# Variants of a minibinder against the Commensalibacter ATP synthase epsilon chain

The target, the ATP synthase epsilon chain from Commensalibacter: MSIQLEIVSPEKVVVSQQVDMAVLPGLEGDIAAMEGHVPMILLLRGGVIHLYVGDKITDSFFVESGFAEMKETGCTVLAKEVKKLDELSEEVATKLLADLEESFKEAAKGNDAERQRELIDEMQNAQVMLELATSVKK

The starting design, a 63-residue helical minibinder: MTQEEEVRHVAQVIARFMVKMLRNGMRYELGKLMDFAKSVAESGKYGKLWKKALLEAIEEELQ

Co-folded model of the target and the binder:
Amino acid sequence: MSIQLEIVSPEKVVVSQQVDMAVLPGLEGDIAAMEGHVPMILLLRGGVIHLYVGDKITDSFFVESGFAEMKETGCTVLAKEVKKLDELSEEVATKLLADLEESFKEAAKGNDAERQRELIDEMQNAQVMLELATSVKK
Amino acid sequence: MTQEEEVRHVAQVIARFMVKMLRNGMRYELGKLMDFAKSVAESGKYGKLWKKALLEAIEEELQ
């Protein structure tokens, strides 16, 4: 009992494989995509997608806020950033957060409310990335 | 997969999301999806193929 999972970034199809289940970081809580799921579209928050074969997690990916479509035999994720969990770095996440904070200050000076909202979302994703990278190291 | 095959596939995925969100009245989600589509264009990965592929995919999905 498997589904075709795709994870798509703006630059490429990052993942395209058969899995038994994918657990997604839905905005309102984790949700499992597996064969027979009722079709739905949901928003994802920054978090981790776990891919299962049998009882075992075979891959894990950090994703930024994005979207997922779940169908009876497939699941498609759209996310701006996709990284394997073991590729996360405290140093990279800290740098990203600092850069985003500077961009937010510039947007605030310009009273660009739409840009400020985008940056808040990006900062939240970067904070999740930092927390994950820190917990993996510890 | 060739670059042309990949861009067509990505465009089809995005168009499917767009049309479903539009038909279900998911205006907030559609706005964020449009930002994602803009990010595909800004990445430069597909160059001028992107716009053509996206328009074709949207036309197909609407039929």

The site lies mainly on the target's strands. Target Val8, Ile41, Leu43, Phe67 and Leu78 offer a hydrophobic surface, bordered by the charged Glu69 and Lys71 and by a loop carrying Pro10 and Glu11. The binder's first helix sets Phe17 in the middle of this surface, while its Arg16 and Lys20 form salt bridges with target Glu69. Its second helix lays Lys32 and Leu33 against target Phe67, and its Phe36 between target Pro10 and Leu78.

All structures and outcomes here come from computational predictions assessed at the interface, and none is measured. Each mutant is made from and compared with the baseline, the best design so far, which is at first the starting design.

1. The mutant p.Val10Phe is predicted to bind about as strongly as the baseline. In the first helix, valine touches only target Val8, whereas the larger ring also reaches target Ser9, Pro10 and Leu78. Binder Glu6, however, loses its hydrogen bond to the backbone of target Val13, so gains and losses may cancel. Valine stays.

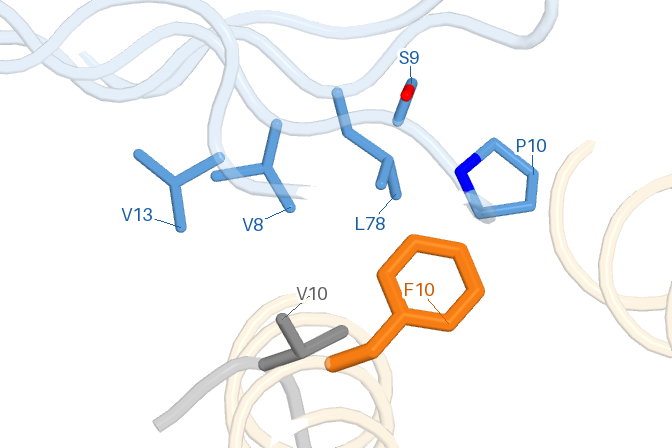
The p.Val10Phe site with target Val8, Ser9, Pro10, Val13 and Leu78, showing the old side chain in gray, the new in orange and the target in blue. These views use one predicted model apiece and draw its polar contacts as dashes; a bond that most other predictions lack is treated as absent in the text.

2. Once p.Lys45Glu is introduced, the modelled interaction persists essentially unaltered. The lysine, in a binder loop, rests against target Glu11 and hydrogen-bonds to its backbone; glutamate makes no lasting contact. That peripheral bond apparently contributes little, and the baseline stands.

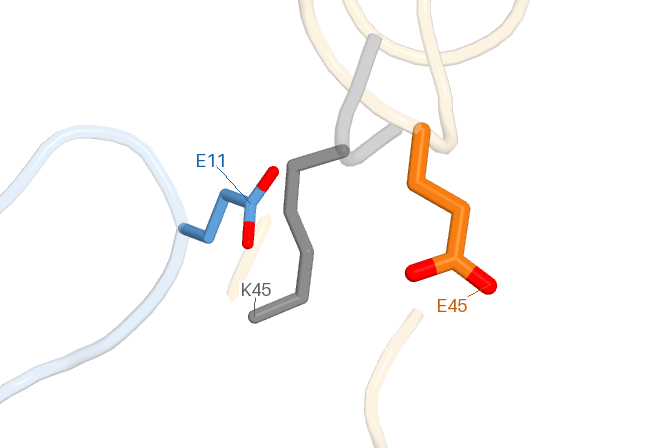
The p.Lys45Glu site with target Glu11, the old binder superimposed on the new pose.

3. The binder is modified through p.Val40Thr, and its predicted affinity holds steady. Threonine has nearly the shape of valine, with a hydroxyl replacing a methyl group, and this second-helix position still meets target Pro10. Shape may matter more than polarity here. The mutation is not kept.

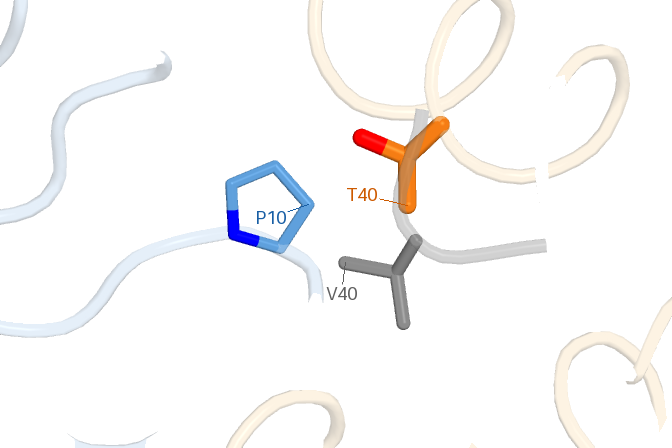
The p.Val40Thr site beside target Pro10.

4. The p.Arg16Pro form is expected to grip the target less tightly. The salt bridge to target Glu69 disappears, as do hydrogen bonds from binder Glu6 and His9 earlier in the first helix. Proline lacks the amide hydrogen a helix needs, so distortion probably compounds the loss of charge pairing. Arginine stays.

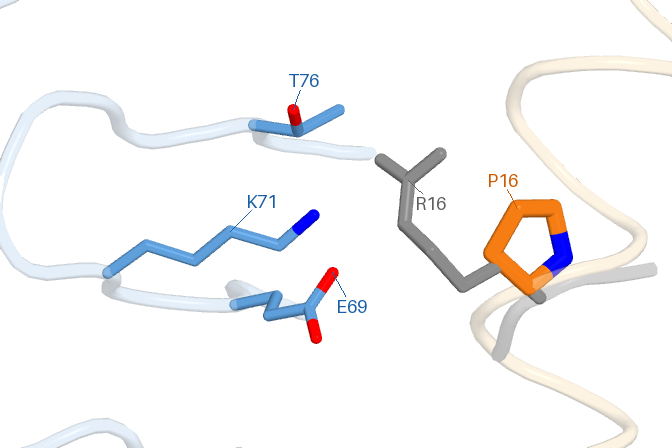
The p.Arg16Pro site with target Glu69, Lys71 and Thr76.

5. With p.Lys45Asp + p.Tyr46Phe, the binder is computed to bind about as strongly as the baseline. Aspartate gives up the lysine's contacts with target Glu11, while the neighbouring phenylalanine settles against that residue, which tyrosine only grazed. The loop seems to trade one modest contact for another, and neither mutation is retained.

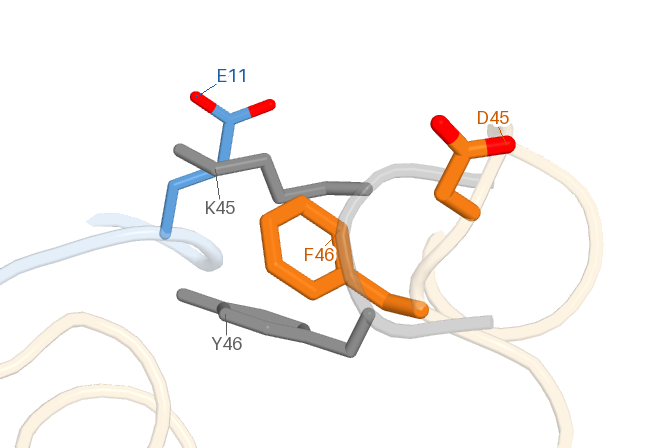
The p.Lys45Asp + p.Tyr46Phe sites with target Glu11, the old binder superimposed on the new pose.

6. Once p.Tyr28Trp + p.Glu29Arg is introduced, the predicted interaction weakens. Both second-helix positions still touch target Leu43, and binder Lys45 merely stops resting against target Glu11, so the contacts do not explain the decline. Added bulk or the reversed charge could be responsible. Both mutations are set aside.

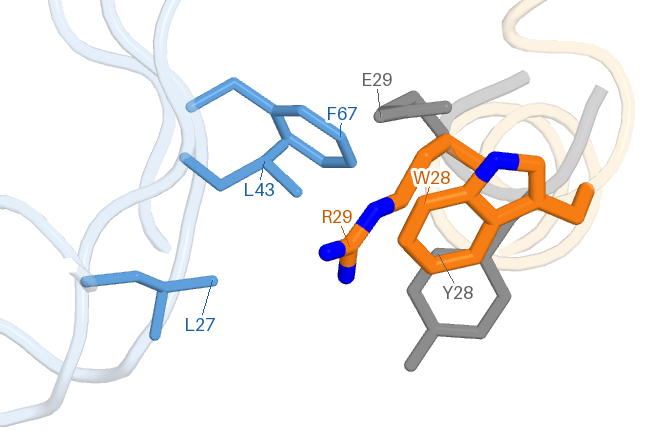
The p.Tyr28Trp + p.Glu29Arg sites with target Leu27, Leu43 and Phe67.

7. The binder is altered by p.Phe36Tyr + p.Ala53Phe, and its computed affinity stays level. Tyrosine keeps an aromatic ring between target Pro10 and Leu78, reaches target Phe67 and hydrogen-bonds to the backbone of target Ala79. Losses elsewhere, including the hydrogen bond from binder Lys45, may offset this. Position 53, in the third helix, remains outside the interface. The baseline is unchanged.

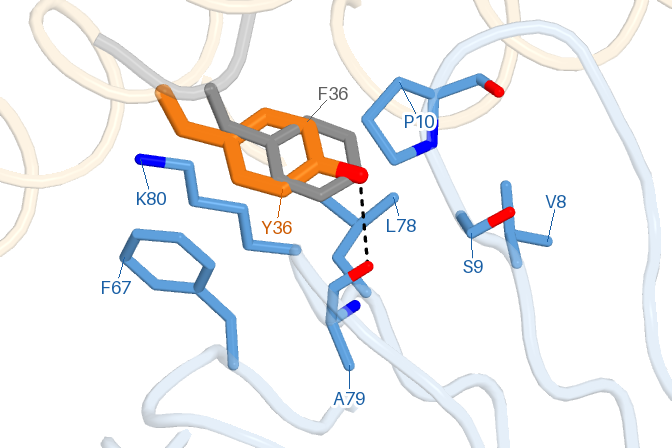
The p.Phe36Tyr site among target residues including Pro10, Phe67, Leu78, Ala79 and Lys80.

8. The p.Ile14Thr form is predicted to grip the target more tightly. Isoleucine in the first helix only brushes target Leu78, whereas the smaller threonine sits against it. Binder Gln3 gains a hydrogen bond to the backbone of target Glu11, and binder Val10 reaches target Pro10 and Lys12, although binder Val13, Phe36 and Ser39 lose some contact. A shorter side chain may let the helix seat more favorably. This mutant becomes the baseline.

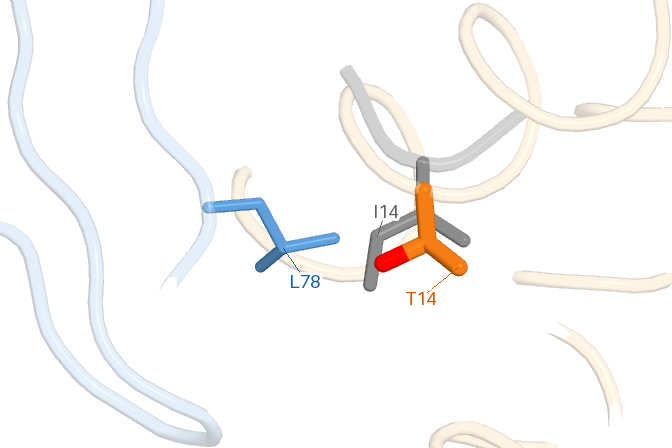
The p.Ile14Thr site beside target Leu78.

9. The mutant p.Lys32Ile + p.Val40Met is modelled as binding more weakly than the new baseline. Isoleucine keeps the contact with target Phe67 and adds target Leu43, while methionine still meets target Pro10. Elsewhere, binder Phe36 parts from target Phe67 and binder Tyr46 from target Glu11. The new shapes may nudge the second helix, though neither mutation can be blamed alone. Both are dropped.

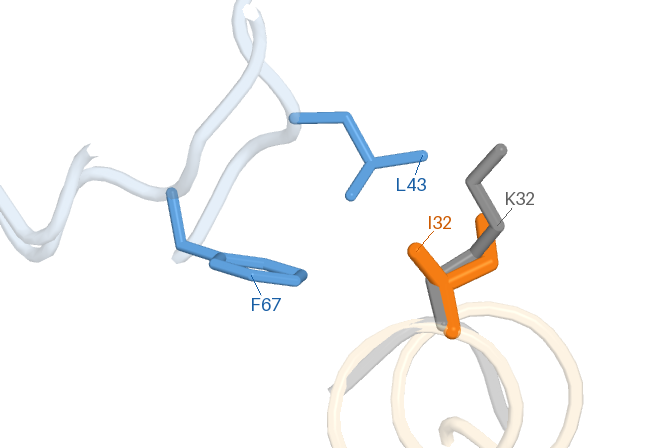
The p.Lys32Ile site with target Leu43 and Phe67.

10. Once p.Val7Gly + p.Met26Val is introduced, the computed interaction weakens greatly. Glycine loses the valine's contact with target Glu11, and the shortened loop residue 26 no longer reaches target Ile41. The hydrogen bond from binder Gln3 also goes. Glycine favors flexibility and may loosen the start of the first helix, but the two effects are not separated here. The baseline stands.

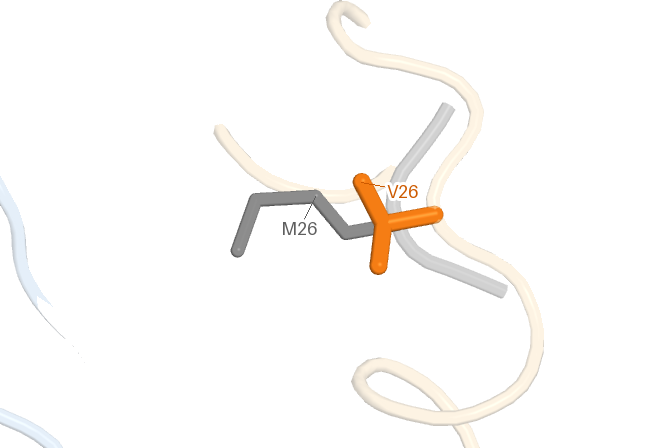
The p.Met26Val site, the old binder superimposed on the new pose, with no target residue near enough to draw.

11. The binder is modified through p.Glu6Gln + p.Phe17Met, and its predicted affinity rises. Glutamine, like glutamate, lies against target Lys12 and hydrogen-bonds to the backbone of target Val13. Methionine meets the same target residues as the ring did, including Ile41, Phe67 and Leu78, and binder Arg16 now also leans on target Glu69. Such similar contacts explain little; a more pliable central side chain or the removal of a negative charge might help. Both mutations enter the baseline.

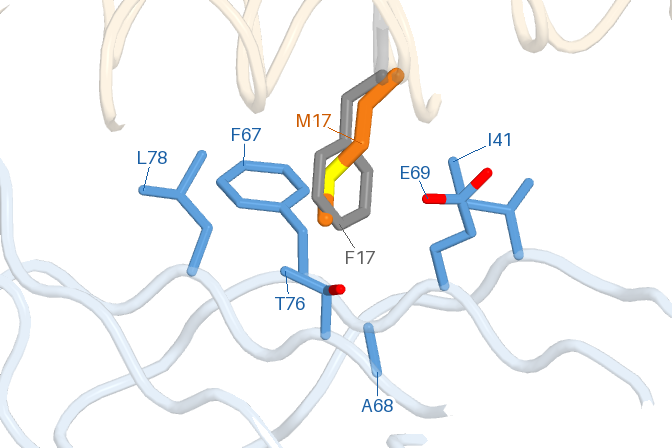
The p.Phe17Met site with target Ile41, Phe67, Ala68, Glu69, Thr76 and Leu78.

12. The p.Met26Phe + p.Ser39Gln form is expected to grip about as tightly as the baseline. Phenylalanine lets go of target Ile41, and position 39 in the second helix only skims target Lys80 with either side chain. The contact from binder residue 26 thus seems dispensable, which suggests that its loss alone does not account for mutant 10. Neither mutation is kept.

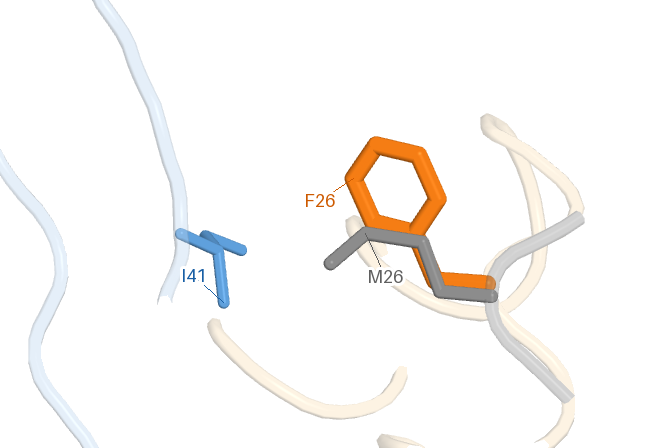
The p.Met26Phe site with target Ile41.

13. With p.Lys32Tyr, predicted binding matches that of the baseline. Both side chains lie against target Phe67, and nothing else shifts. The hydrocarbon stem of lysine apparently covers that ring as usefully as another aromatic ring does. Lysine stays.

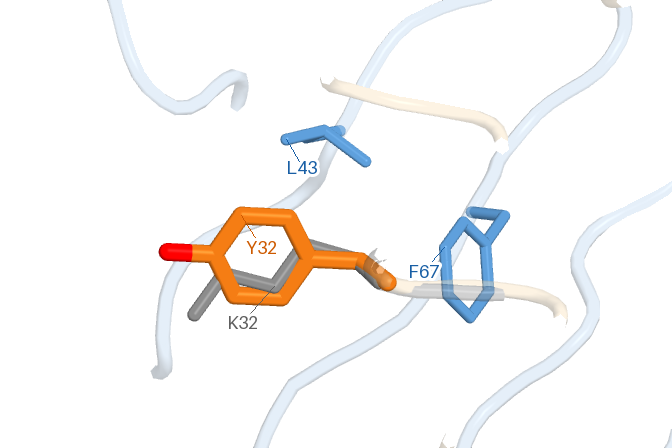
The p.Lys32Tyr site with target Leu43 and Phe67.

14. Once p.Lys45Asp is introduced by itself, the modelled interaction remains much the same. In this baseline, residue 45 hydrogen-bonds to target Glu11 through its own backbone, which aspartate does too. That probably explains why reversing the charge matters so little. The mutation is not carried forward.

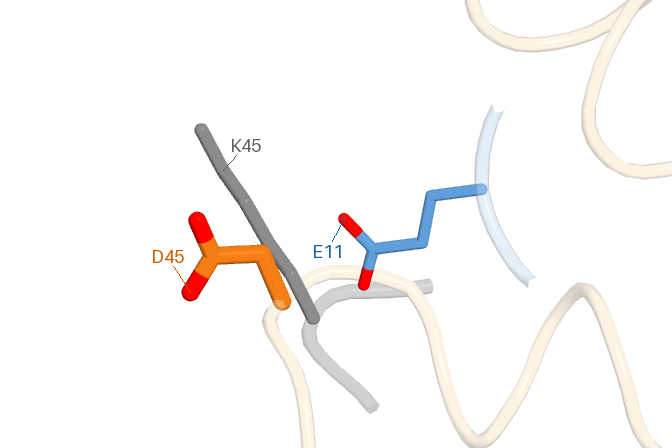
The p.Lys45Asp site beside target Glu11.

15. The binder is altered by p.Tyr28Arg, and its expected affinity holds steady. Arginine abandons the tyrosine's contact with target Leu43, but binder Lys32 takes up that leucine and binder Phe36 reaches target Ala79. Other residues of the second helix thus appear to compensate. Tyrosine is retained.

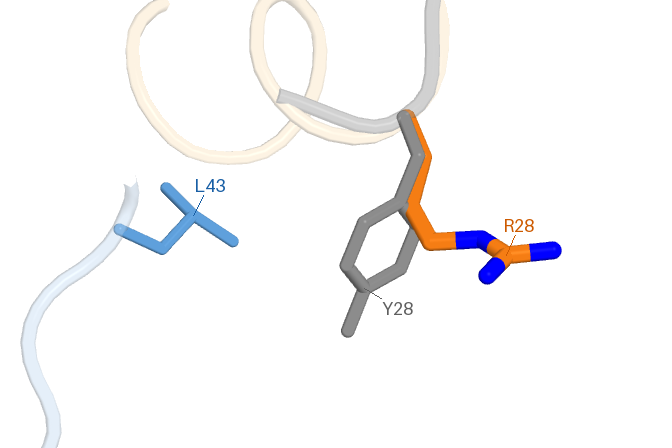
The p.Tyr28Arg site with target Leu43.

16. The p.Val10Ser form is computed to grip the target more tightly. Valine lies against target Val8, Ser9 and Pro10; serine touches only the proline, but hydrogen-bonds to its backbone. Binder His9 now reaches target Val8, while binder Val7 loses its contact with target Glu11 and binder Lys45 and Tyr46 lose their backbone bonds to it. Since extra bulk brought no gain in mutant 1, pairing a hydroxyl with the loop's carbonyl plausibly counts for more than covering surface. This mutant becomes the baseline.

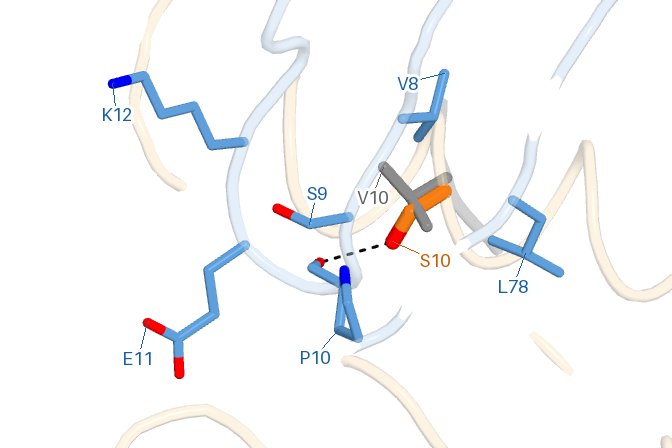
The p.Val10Ser site with target Val8 through Lys12 and Leu78.

17. The mutant p.Leu33Val + p.Phe36Arg is predicted to bind far more weakly than the baseline. Beforehand, both positions cover target Phe67, and binder Phe36 also spans target Pro10, Leu78, Ala79 and Lys80. The mutant cannot be placed reliably on the target, so its contacts are unknown. Shortening one hydrophobic side chain and putting a charge in place of the other probably undermines the second helix's hold. Both mutations are discarded.

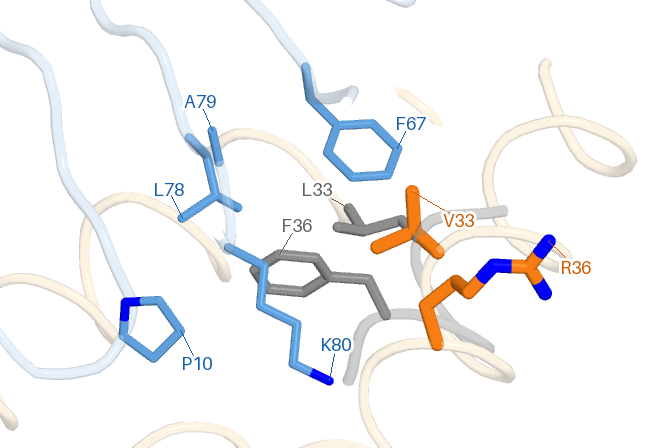
The p.Leu33Val + p.Phe36Arg mutant superimposed on the earlier pose, with target Pro10, Phe67, Leu78, Ala79 and Lys80.

The best design overall is mutant 16, which carries p.Glu6Gln + p.Val10Ser + p.Ile14Thr + p.Phe17Met. It ranks far above the starting design, and its interface is predicted with confidence.

Its sequence: MTQEEQVRHSAQVTARMMVKMLRNGMRYELGKLMDFAKSVAESGKYGKLWKKALLEAIEEELQ

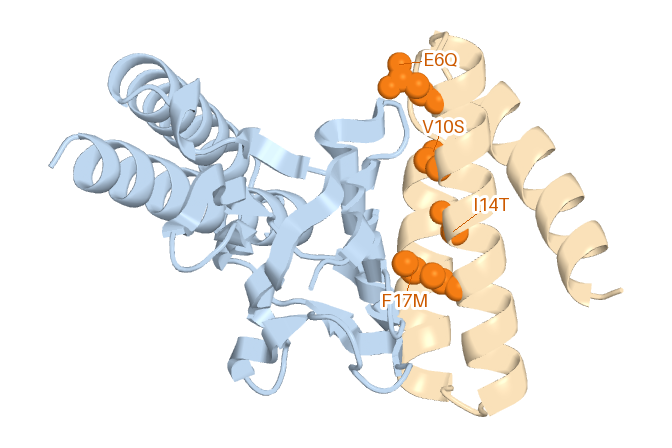
The final complex, with the target in pale blue, the binder in pale orange and the side chains that differ from the start as orange spheres.

Against this target, the predictions favor a hydrophobic center with polar contacts around it. In the first helix, they favor Met17 against target Phe67, Thr76 and Leu78, together with Gln6, which bonds to the backbone of target Val13; these two are assessed only as a pair. Small hydroxyl-bearing residues suit binder positions 10 and 14, with serine bonding to the backbone of target Pro10 and threonine resting on target Leu78. Binder Arg16 and Lys20 supply positive charge for target Glu69, while binder Gln3 and His9 hydrogen-bond to target Glu11 and Glu6, respectively.

In the second helix, the predictions favor keeping leucine at 33 and an aromatic ring at 36, over target Phe67 and its neighbours, with lysine or tyrosine at 32. Binder loop position 45 accepts either charge. Proline at binder position 16 is best avoided, as are the pairings of Trp28 with Arg29 and Ile32 with Met40. The largest predicted penalties come from Gly7 with Val26, and from Val33 with Arg36, which places a charge where the target offers a mostly hydrophobic surface.